# A nanobody against HypD, one trial at a time

The nanobody covers a largely helical patch of HypD, a hydrogenase maturation factor from Rhodobacter capsulatus. Isoleucine, leucine and proline side chains give this surface a nonpolar character, while acidic residues, arginines and histidines offer polar partners. Every statement about binding here traces back to a calculation on a predicted interface, so neither structures nor outcomes are measured.

Target sequence: MKFASEFRDPALAKGLLAEIARLADQIGATAEKPVHIMEICGGHTHSIFRYGLDKLIHPGIEFIHGPGCPVCVLPRARVDECIEIAGRPEVIFCTFGDAMRVPGSKLSLMQAKAAGADIRMVYSPLDALELARRNPGREVVFFGLGFETTTPSTALAIQQAAREGLANFSVFCNHITVPEPIRALLDDPYMRLDGFIGPGHVSMVIGIHPYDFIAEDYGKPLVVAGFEPTDLLQSVLMVLRQISQGRAAIENQYARVVPEHGNRVSLAAIADVYERRPSFEWRGLGEIDASGLRIRAAYRAHDAEEKFGVGYAGQRAAVEEAEGCACGAVMTGRMKPVACAQFGKGCTPEMPLGALMVSSEGACAAYWQYGGARAAE

Starting nanobody: EVQLVESGGRLVRTGGSLRLSCAASGFKFSEWGMGWFRQAPGKEREVVASINYKGYKTYHADFVKGRFTISRDNAKNTVYLQMNSLKPEDTAVYYCAKDFFDTWTTPFDFWGQGTQVTVSS

Predicted complex (target, then binder):
């Protein structure tokens, strides 16, 4: 097998593939009646395609690419609100680079920067905090984007700004959580999911128990996995063992890194700074209860939504997805990227119609880079 | 709006029993873990017990193990703390709290006003 020789331990990988095939056959999994395994994290999506695991694995096992890329689920309305804030002459708007190309209703942040907005690429919320210290006459706004992996560092920056009395630092909070969209997917009567590969980095923060409802209420196994090819193969094997035994539990394949109860310091910082929004919009998925975070009243001086009267503190406009974009169908596992009529034609990494083509962790971008996207040329 | 209202705190003799209740509203109670905390005069707030969203997993602090039992009734949106074999050192204000992440033992994001428990010699 071509891709097995690229593994760190090819003999282990071959053994795992053989055992996966044995269990898949025992279960009766076939290409016509596959076992559907959702990987939640964009890092797992990237690893699967980089190492060709989707092609190496038994044909009765189908990976479904989940909503675990924060750029991929960023609504157009939230991009428009970022641009509104960034367009103010007093504002320095700080963002991670991968958010800059996400299409808004008229512009992306990259296009707004080219048009004169002071938008700066940063690598952490601490970079934005330092900008606020160095620019006391300006309003420095950090775009708080990401799942529980990135939420603690934003919380620490807000806490530090409050301790220093740094009035010109604020956050436009778009932090979201992993368990809630999974519940929304499992409640969809058209979704057929047999098991899950749980996120590695998010689970370092929240542990494994926030996933308990997946096994307890929906009867589906979930395995928290590392990112090496052998971690993923072992995690698939663990999911298949549970299915073959007629059981569902949350298992931790990545226990060398992921503590059972998460990171207590990180969780305490999040709970001090944030509360859950009643509902929150997800691009391609709609409104999901308790899935977004907002800054608590105690830190109101650092909440850009409140400071500028935008987003959920202002009037939200409904914004439709681009014509012909199938991001919702891809995100929910109803369609593979290559089945989208726009894939490789009107939607490319250079000219993305939707957010899934923007980030390297997006399903469409991963198929473009590593999959059979060029076969149709 | 999340609201947590504790009740049942009172004066009790050493060796006595008491049941605390916490009525919850403003969120989907059956989806979230809950906990009981206490704060004695001059001390930091400390975890007493916690319970997961369905009630089948619990944590009890070592200083209350075998004496206190956390439970919940999801039909009534209520969490309970059964307190037996009470000692003077159990004297504190007891707080009900909602778990932010449903991790059983993690920090909690909303707190009640508390209910006073006093254990006399």
């Amino acid at each position: 097998m071509k891709f097995a020789s690229e593994f760190r331990d090819p003999a282990l990988a071959k053994g795992l593939l053989a055992e996966i095939a044995r269990l898949a056959d025992q279960i009766g999994a076939t290409a016509e009646k596959p076992v559907h395994i959702m990987e939640i994290c964009g890092g797992h999506t990237h690893s699967i395609f980089r190492y060709g695991l989707d092609k190496l694995i038994h044909p009765g096992i189908e990976f479904i690419h989940g909503p675990g890329c924060p750029v991929c689920v960023l609504p157009r309305a939230r991009v428009d609100e970022c641009i509104e804030i960034a367009g103010r002459p007093e504002v320095i708007f700080c963002t991670f680079g991968d958010a800059m190309r996400v299409p808004g209703s008229k512009l992306s942040l990259m296009q707004a920067k080219a048009a004169g907005a002071d938008i700066r690429m940063v690598y952490s919320p601490l970079d934005a905090l330092e900008l606020a210290r160095r620019n006391p006459g300006r309003e420095v706004v950090f775009f708080g984007l990401g799942f529980e992996t990135t939420t603690p560092s934003t919380a620490l920056a807000i806490q530090q700004a409050a301790r220093e009395g740094l009035a010109n630092f604020s956050v436009f909070c778009n932090h979201i959580t992993v368990p809630e969209p999974i519940r929304a997917l499992l409640d969809d009567p058209y979704m057929r999911l047999d098991g899950f590969i749980g996120p590695g980095h998010v689970s370092m923060v929240i542990g494994i128990h926030p996933y308990d409802f997946i096994a307890e209420d929906y009867g589906k196994p979930l395995v928290v996995a590392g990112f090496e090819p052998t971690d993923l193969l072992q995690s698939v094997l663990m999911v298949l063992r549970q299915i073959s035994q007629g059981r569902a539990a949350i298992e931790n394949q990545y226990a060398r890194v992921v503590p059972e109860h998460g990171n207590r310091v990180s969780l305490a910082a999040i709970a001090d700074v944030y509360e859950r929004r009643p509902s929150f919009e997800w691009r391609g998925l709609g409104e999901i209860d308790a899935s977004g975070l907002r800054i608590r009243a105690a830190y109101r001086a650092h909440d850009a939504e409140e400071k500028f009267g935008v987003g959920y503190a202002g009037q939200r406009a409904a914004v439709e997805e681009a014509e012909g974009c199938a991001c919702g169908a891809v995100m929910t596992g109803r369609m593979k990227p290559v089945a989208c009529a726009q894939f490789g034609k009107g939607c490319t990494p250079e000219m993305p119609l939707g957010a899934l083509m923007v980030s390297s962790e997006g399903a469409c971008a991963a198929y473009w880079q590593y999959g059979g996207a060029r076969a149709a040329e | 709006e999340v609201q947590l209202v504790e009740s049942g705190g009172r004066l009790v003799r050493t060796g006595g029993s008491l049941r605390l209740s916490c009525a919850a509203s403003g969120f989907k109670f059956s989806e979230w873990g809950m906990g009981w905390f206490r704060q004695a005069p001059g001390k930091e707030r400390e975890v007493v017990a916690s319970i997961n969203y369905k009630g089948y997993k619990t944590y009890h602090a070592d200083f209350v193990k075998g004496r206190f039992t956390i439970s919940r009734d999801n039909a009534k949106n209520t969490v309970y703390l059964q307190m037996n074999s009470l000692k003077p050192e159990d004297t504190a204000v007891y707080y009900c709290a909602k778990d932010f992440f449903d991790t059983w033992t993690t920090p909690f994001d909303f707190w009640g006003q508390g209910t006073q428990v006093t254990v006399s010699s």

Numbering runs sequentially along each chain and follows no antibody scheme. At the start, the binder's CDR3 lays F100 and F101 against the nonpolar residues, CDR2 faces the target's acidic D212, E216 and D217, and CDR1 reaches target R183, R276 and D289. All substitutions are in the binder, and each trial is compared with the baseline, the best design so far.

## Trial 1: Position 100

F to A at position 100 is strongly disfavored by the calculation. The phenylalanine lies against target I270, A271, Y274, E275, R276 and L293, and its backbone hydrogen-bonds to R276. With alanine, the nanobody cannot be placed reliably. A methyl group covers little of the surface that a ring does, which suggests that F100 is an anchor. The starting design remains the baseline.

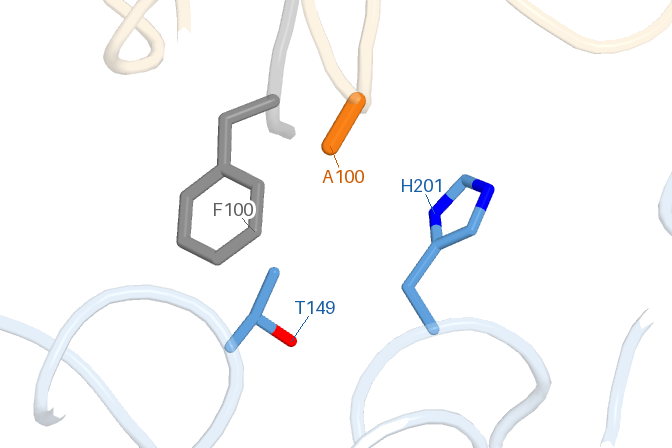
F to A at position 100, with the old binder overlaid on the new pose, the old side chain in gray, the new one in orange and target T149 and H201 in blue. Here and below, any dashes link polar atoms that lie close in one sampled model; some don't hold up in repeat predictions, and the text doesn't count them.

## Trial 2: Positions 56 and 110

Y to P at position 56, together with F to W at position 110, ranks far lower and is dropped. In the baseline, binder Y56 rests on target E216, and binder F110 on target E275. The variant's pose is too uncertain to interpret. Proline may distort CDR2, or tryptophan may be too bulky, but the two effects cannot be separated.

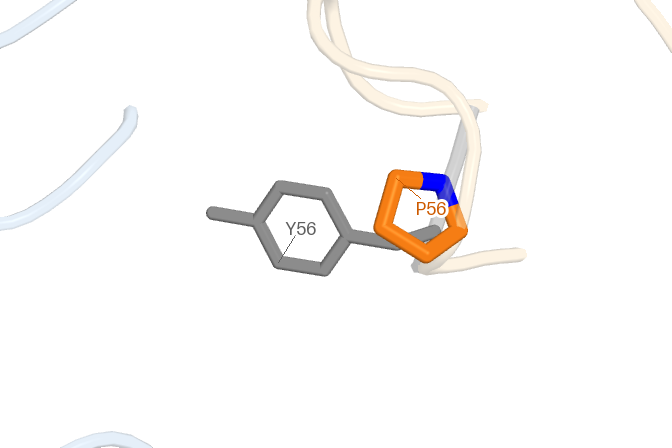
Y to P at position 56, with the old binder overlaid on the new pose and no target residue near enough to draw.

## Trial 3: Positions 101 and 110

With F to M at position 101 and F to W at position 110, the nanobody is expected to be a much weaker binder. The substitutions remove one phenyl ring from target I206, L267 and I270 and enlarge another beside target E275, and no dependable pose emerges. Tryptophan at 110 is shared with the previous trial, which makes it a suspect, although flexible methionine could also be a poor stand-in for a flat ring. The baseline stands.

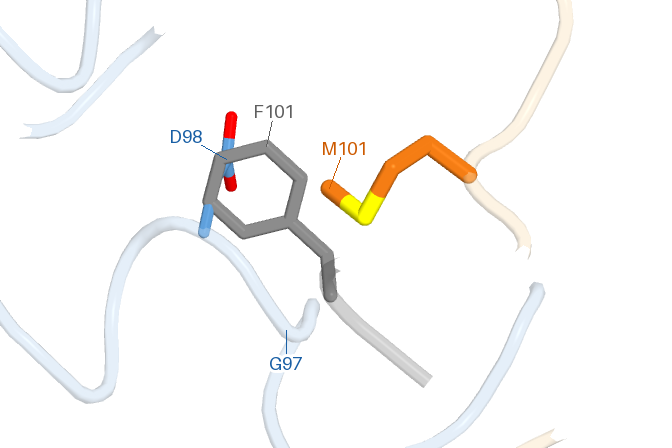
F to M at position 101, with the old binder overlaid on the new pose and target G97 and D98 drawn.

## Trial 4: Positions 105 and 110

Combining T to E at position 105 with F to Y at position 110 gives a design predicted to bind more tightly. The threonine only grazes target H261 and R264, whereas the longer glutamate lies against H261, hydrogen-bonds to it and forms a salt bridge with R264. The tyrosine turns a packing contact with target E275 into a hydrogen bond, while binder T106 loses its contact with target L267. Either substitution could account for the gain, and both enter the baseline.

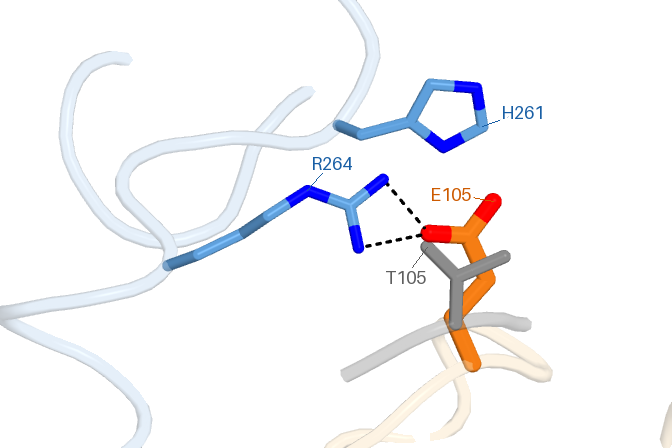
T to E at position 105, beside target H261 and R264.

## Trial 5: Position 106

T to N at position 106 is predicted to be damaging, so threonine stays. It just brushes target R264, and asparagine finds no stable partner. Elsewhere, a few contacts appear and others vanish, including a hydrogen bond from binder K57 to target H209. The larger side chain may suit the loop's shape less well, but the local contacts give no clear cause.

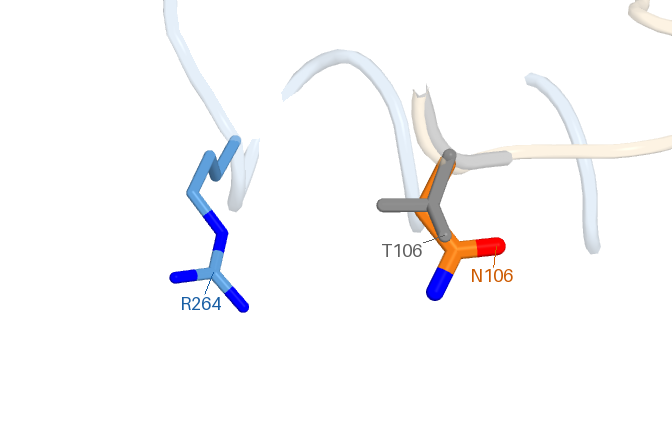
T to N at position 106, with target R264.

## Trial 6: Positions 100 and 105

F to H at position 100, paired with E to T at position 105, ranks far below the baseline and is discarded. The model offers no trustworthy pose. Histidine puts a smaller, polar ring where phenylalanine meets target I270 and L293, and threonine removes the side chain that reaches target H261 and R264. Since the starting design docks with T105, position 100 is the likelier cause, though this trial does not isolate it.

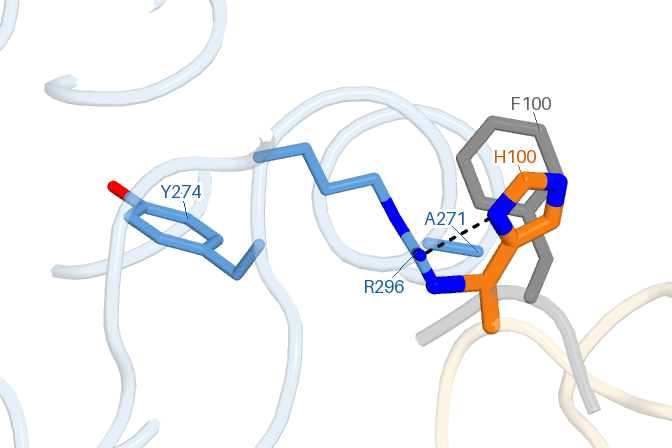
F to H at position 100, with the old binder overlaid on the new pose and target A271, Y274 and R296 drawn.

## Trial 7: Position 106

T to A at position 106 is predicted to be tolerated, with essentially no change in rank. Alanine makes only glancing contact with target R264 and L267. Binder F101 and D102 settle against target P210, but the losses include the salt bridge from binder E31 to target R183. The threonine hydroxyl seems dispensable, yet without a gain the baseline is unchanged.

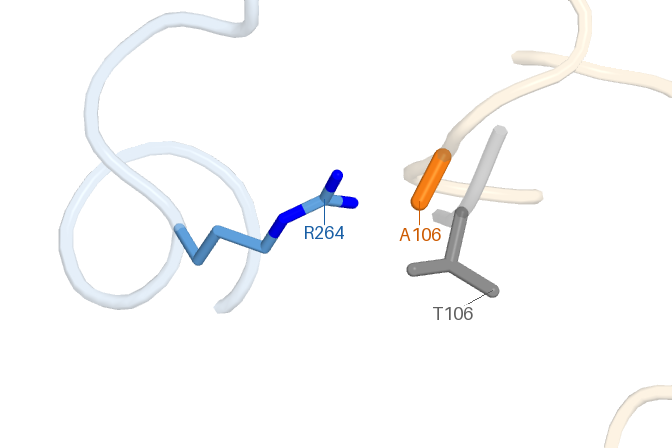
T to A at position 106, with target R264.

## Trial 8: Position 106

T to G at position 106 is favored by the calculation and is carried forward. The contacts do not explain this: glycine has no steady contact in this model, and binder E105 loses its hydrogen bond to target H261. With asparagine worse and alanine level, a reasonable inference is that the loop benefits from minimal bulk or from backbone angles that glycine adopts easily.

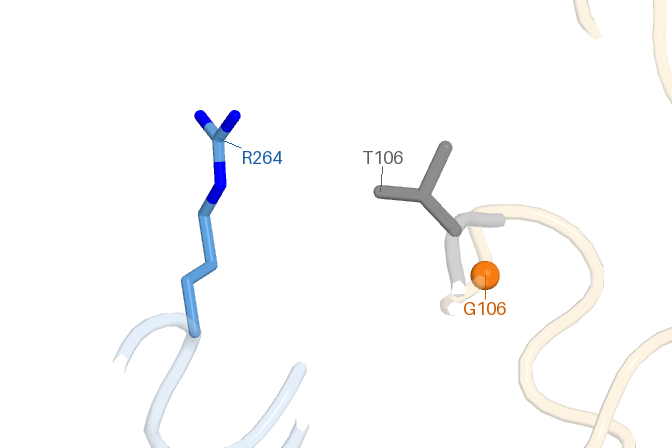
T to G at position 106, with target R264.

## Trial 9: Position 102

D to V at position 102 leaves the ranking about where it is. Aspartate skims target H209 and P210, and valine adds only equally faint contacts with target E180 and R183. CDR2 meanwhile exchanges some side-chain interactions for hydrogen bonds to the target backbone. The charge at 102 appears to matter little, and the baseline keeps aspartate.

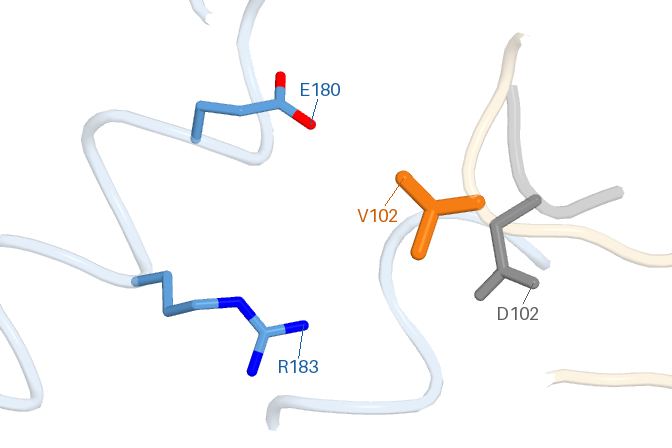
D to V at position 102, near target E180 and R183.

## Trial 10: Position 32

W to Y at position 32 is expected to make a stronger binder, and it joins the baseline. Both rings lean on target R276, so the benefit may be indirect. In the new model, binder F101 and D102 close onto target P210 and binder T103 onto target H209, although binder K57 loses its links to target H209 and D212. Perhaps the smaller CDR1 ring lets CDR3 seat better.

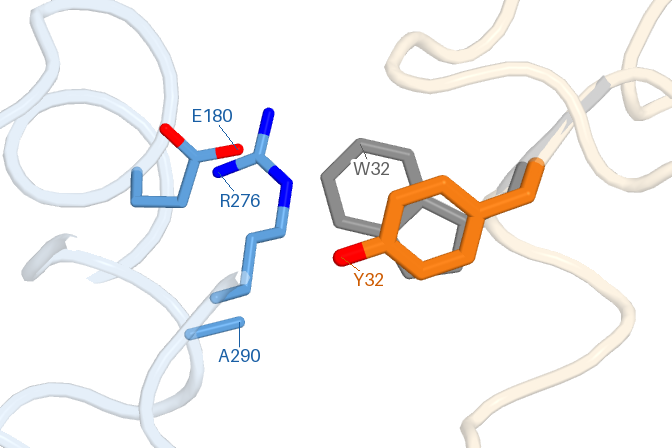
W to Y at position 32, among target E180, R276 and A290.

## Trial 11: Position 105

E to N at position 105 ranks level with the baseline and is not adopted. Asparagine, like glutamate, rests against target H261 and hydrogen-bonds to it. In the current baseline, E105 bonds to target R264 through a backbone hydrogen bond, with no salt bridge, which may be why a neutral amide serves as well.

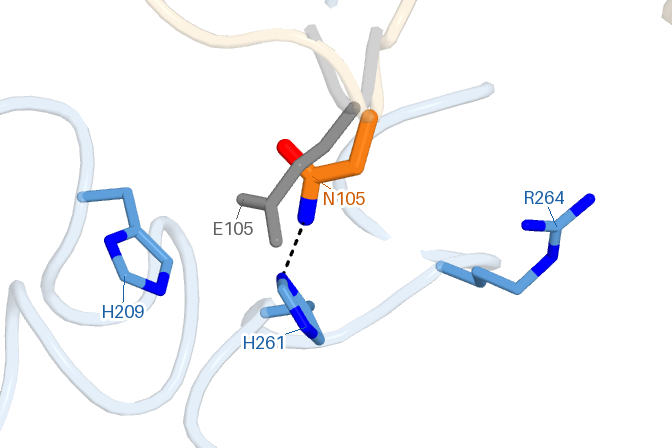
E to N at position 105, with target H209, H261 and R264.

## Trial 12: Position 101

After F to Y at position 101, the nanobody is predicted to bind more tightly and becomes the baseline. The ring stays against target I206 and P210, trades L267 for P179 and gains a hydrogen bond to target E148. The likely advantage is that tyrosine preserves the nonpolar packing while bringing a hydroxyl within reach of a carboxylate.

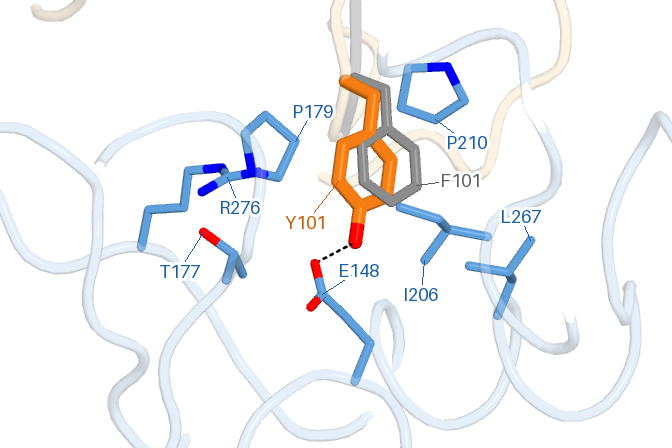
F to Y at position 101, with target residues including E148, P179, I206, P210 and L267.

## Trial 13: Position 56

Y to K at position 56 is neither favored nor disfavored by the calculation. Ring packing against target E216 gives way to a salt bridge with the same residue. Charged groups must shed water to pair, which may explain the even exchange. Tyrosine is retained.

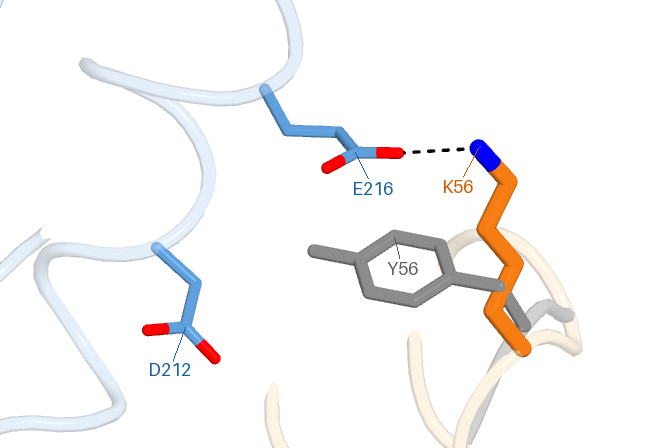
Y to K at position 56, near target D212 and E216.

## Trial 14: Position 105

E to Y at position 105 is predicted to be tolerated but brings no advantage, so glutamate stays. Tyrosine keeps the packing against target H209 and H261 and the backbone hydrogen bond to target R264. The hydrogen bond to H261 disappears, as does a backbone bond that binder G106 now makes to R264 in the baseline. The ring's broad face may compensate for these losses.

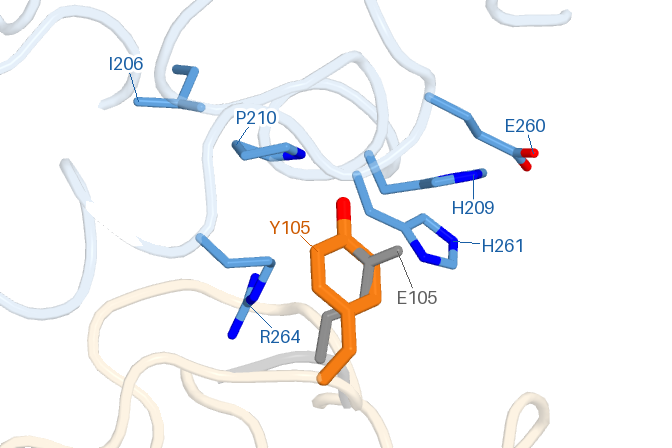
E to Y at position 105, with target residues including H209, H261 and R264.

## The best design and what HypD asks of a binder

The design from trial 12 is the best overall, ranking far above the start with a confidently predicted interface. It differs from the start by carrying Y32, Y101, E105, G106 and Y110.

Final nanobody: EVQLVESGGRLVRTGGSLRLSCAASGFKFSEYGMGWFRQAPGKEREVVASINYKGYKTYHADFVKGRFTISRDNAKNTVYLQMNSLKPEDTAVYYCAKDFYDTWEGPFDYWGQGTQVTVSS

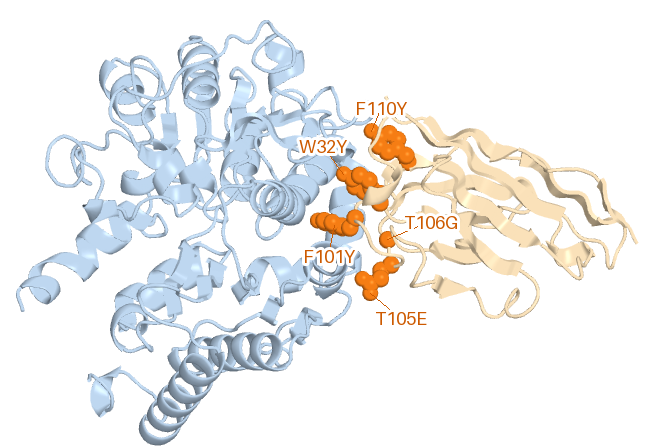
The whole final complex, with HypD in pale blue, the nanobody in pale orange and the side chains that differ from the start as orange spheres.

The predictions favor an interface carried by two CDR3 rings: phenylalanine at 100, against target I270, R276 and L293, and tyrosine at 101, covering target P179, I206 and P210 while bonding to E148. They also prefer tyrosine to tryptophan at 32, and glycine at 106. Tyrosine at 110, bonded to target E275, is supported only jointly with glutamate at 105.

There is more latitude at binder position 105, where glutamate, asparagine and tyrosine all reach target H261 and rank alike, and at 56 and 102, where the changes of charge tried make little difference. The calculations argue against shrinking F100 to alanine or placing asparagine at 106. Histidine at 100, proline at 56, methionine at 101 and tryptophan at 110 also deserve caution, though each is disfavored only as part of a pair.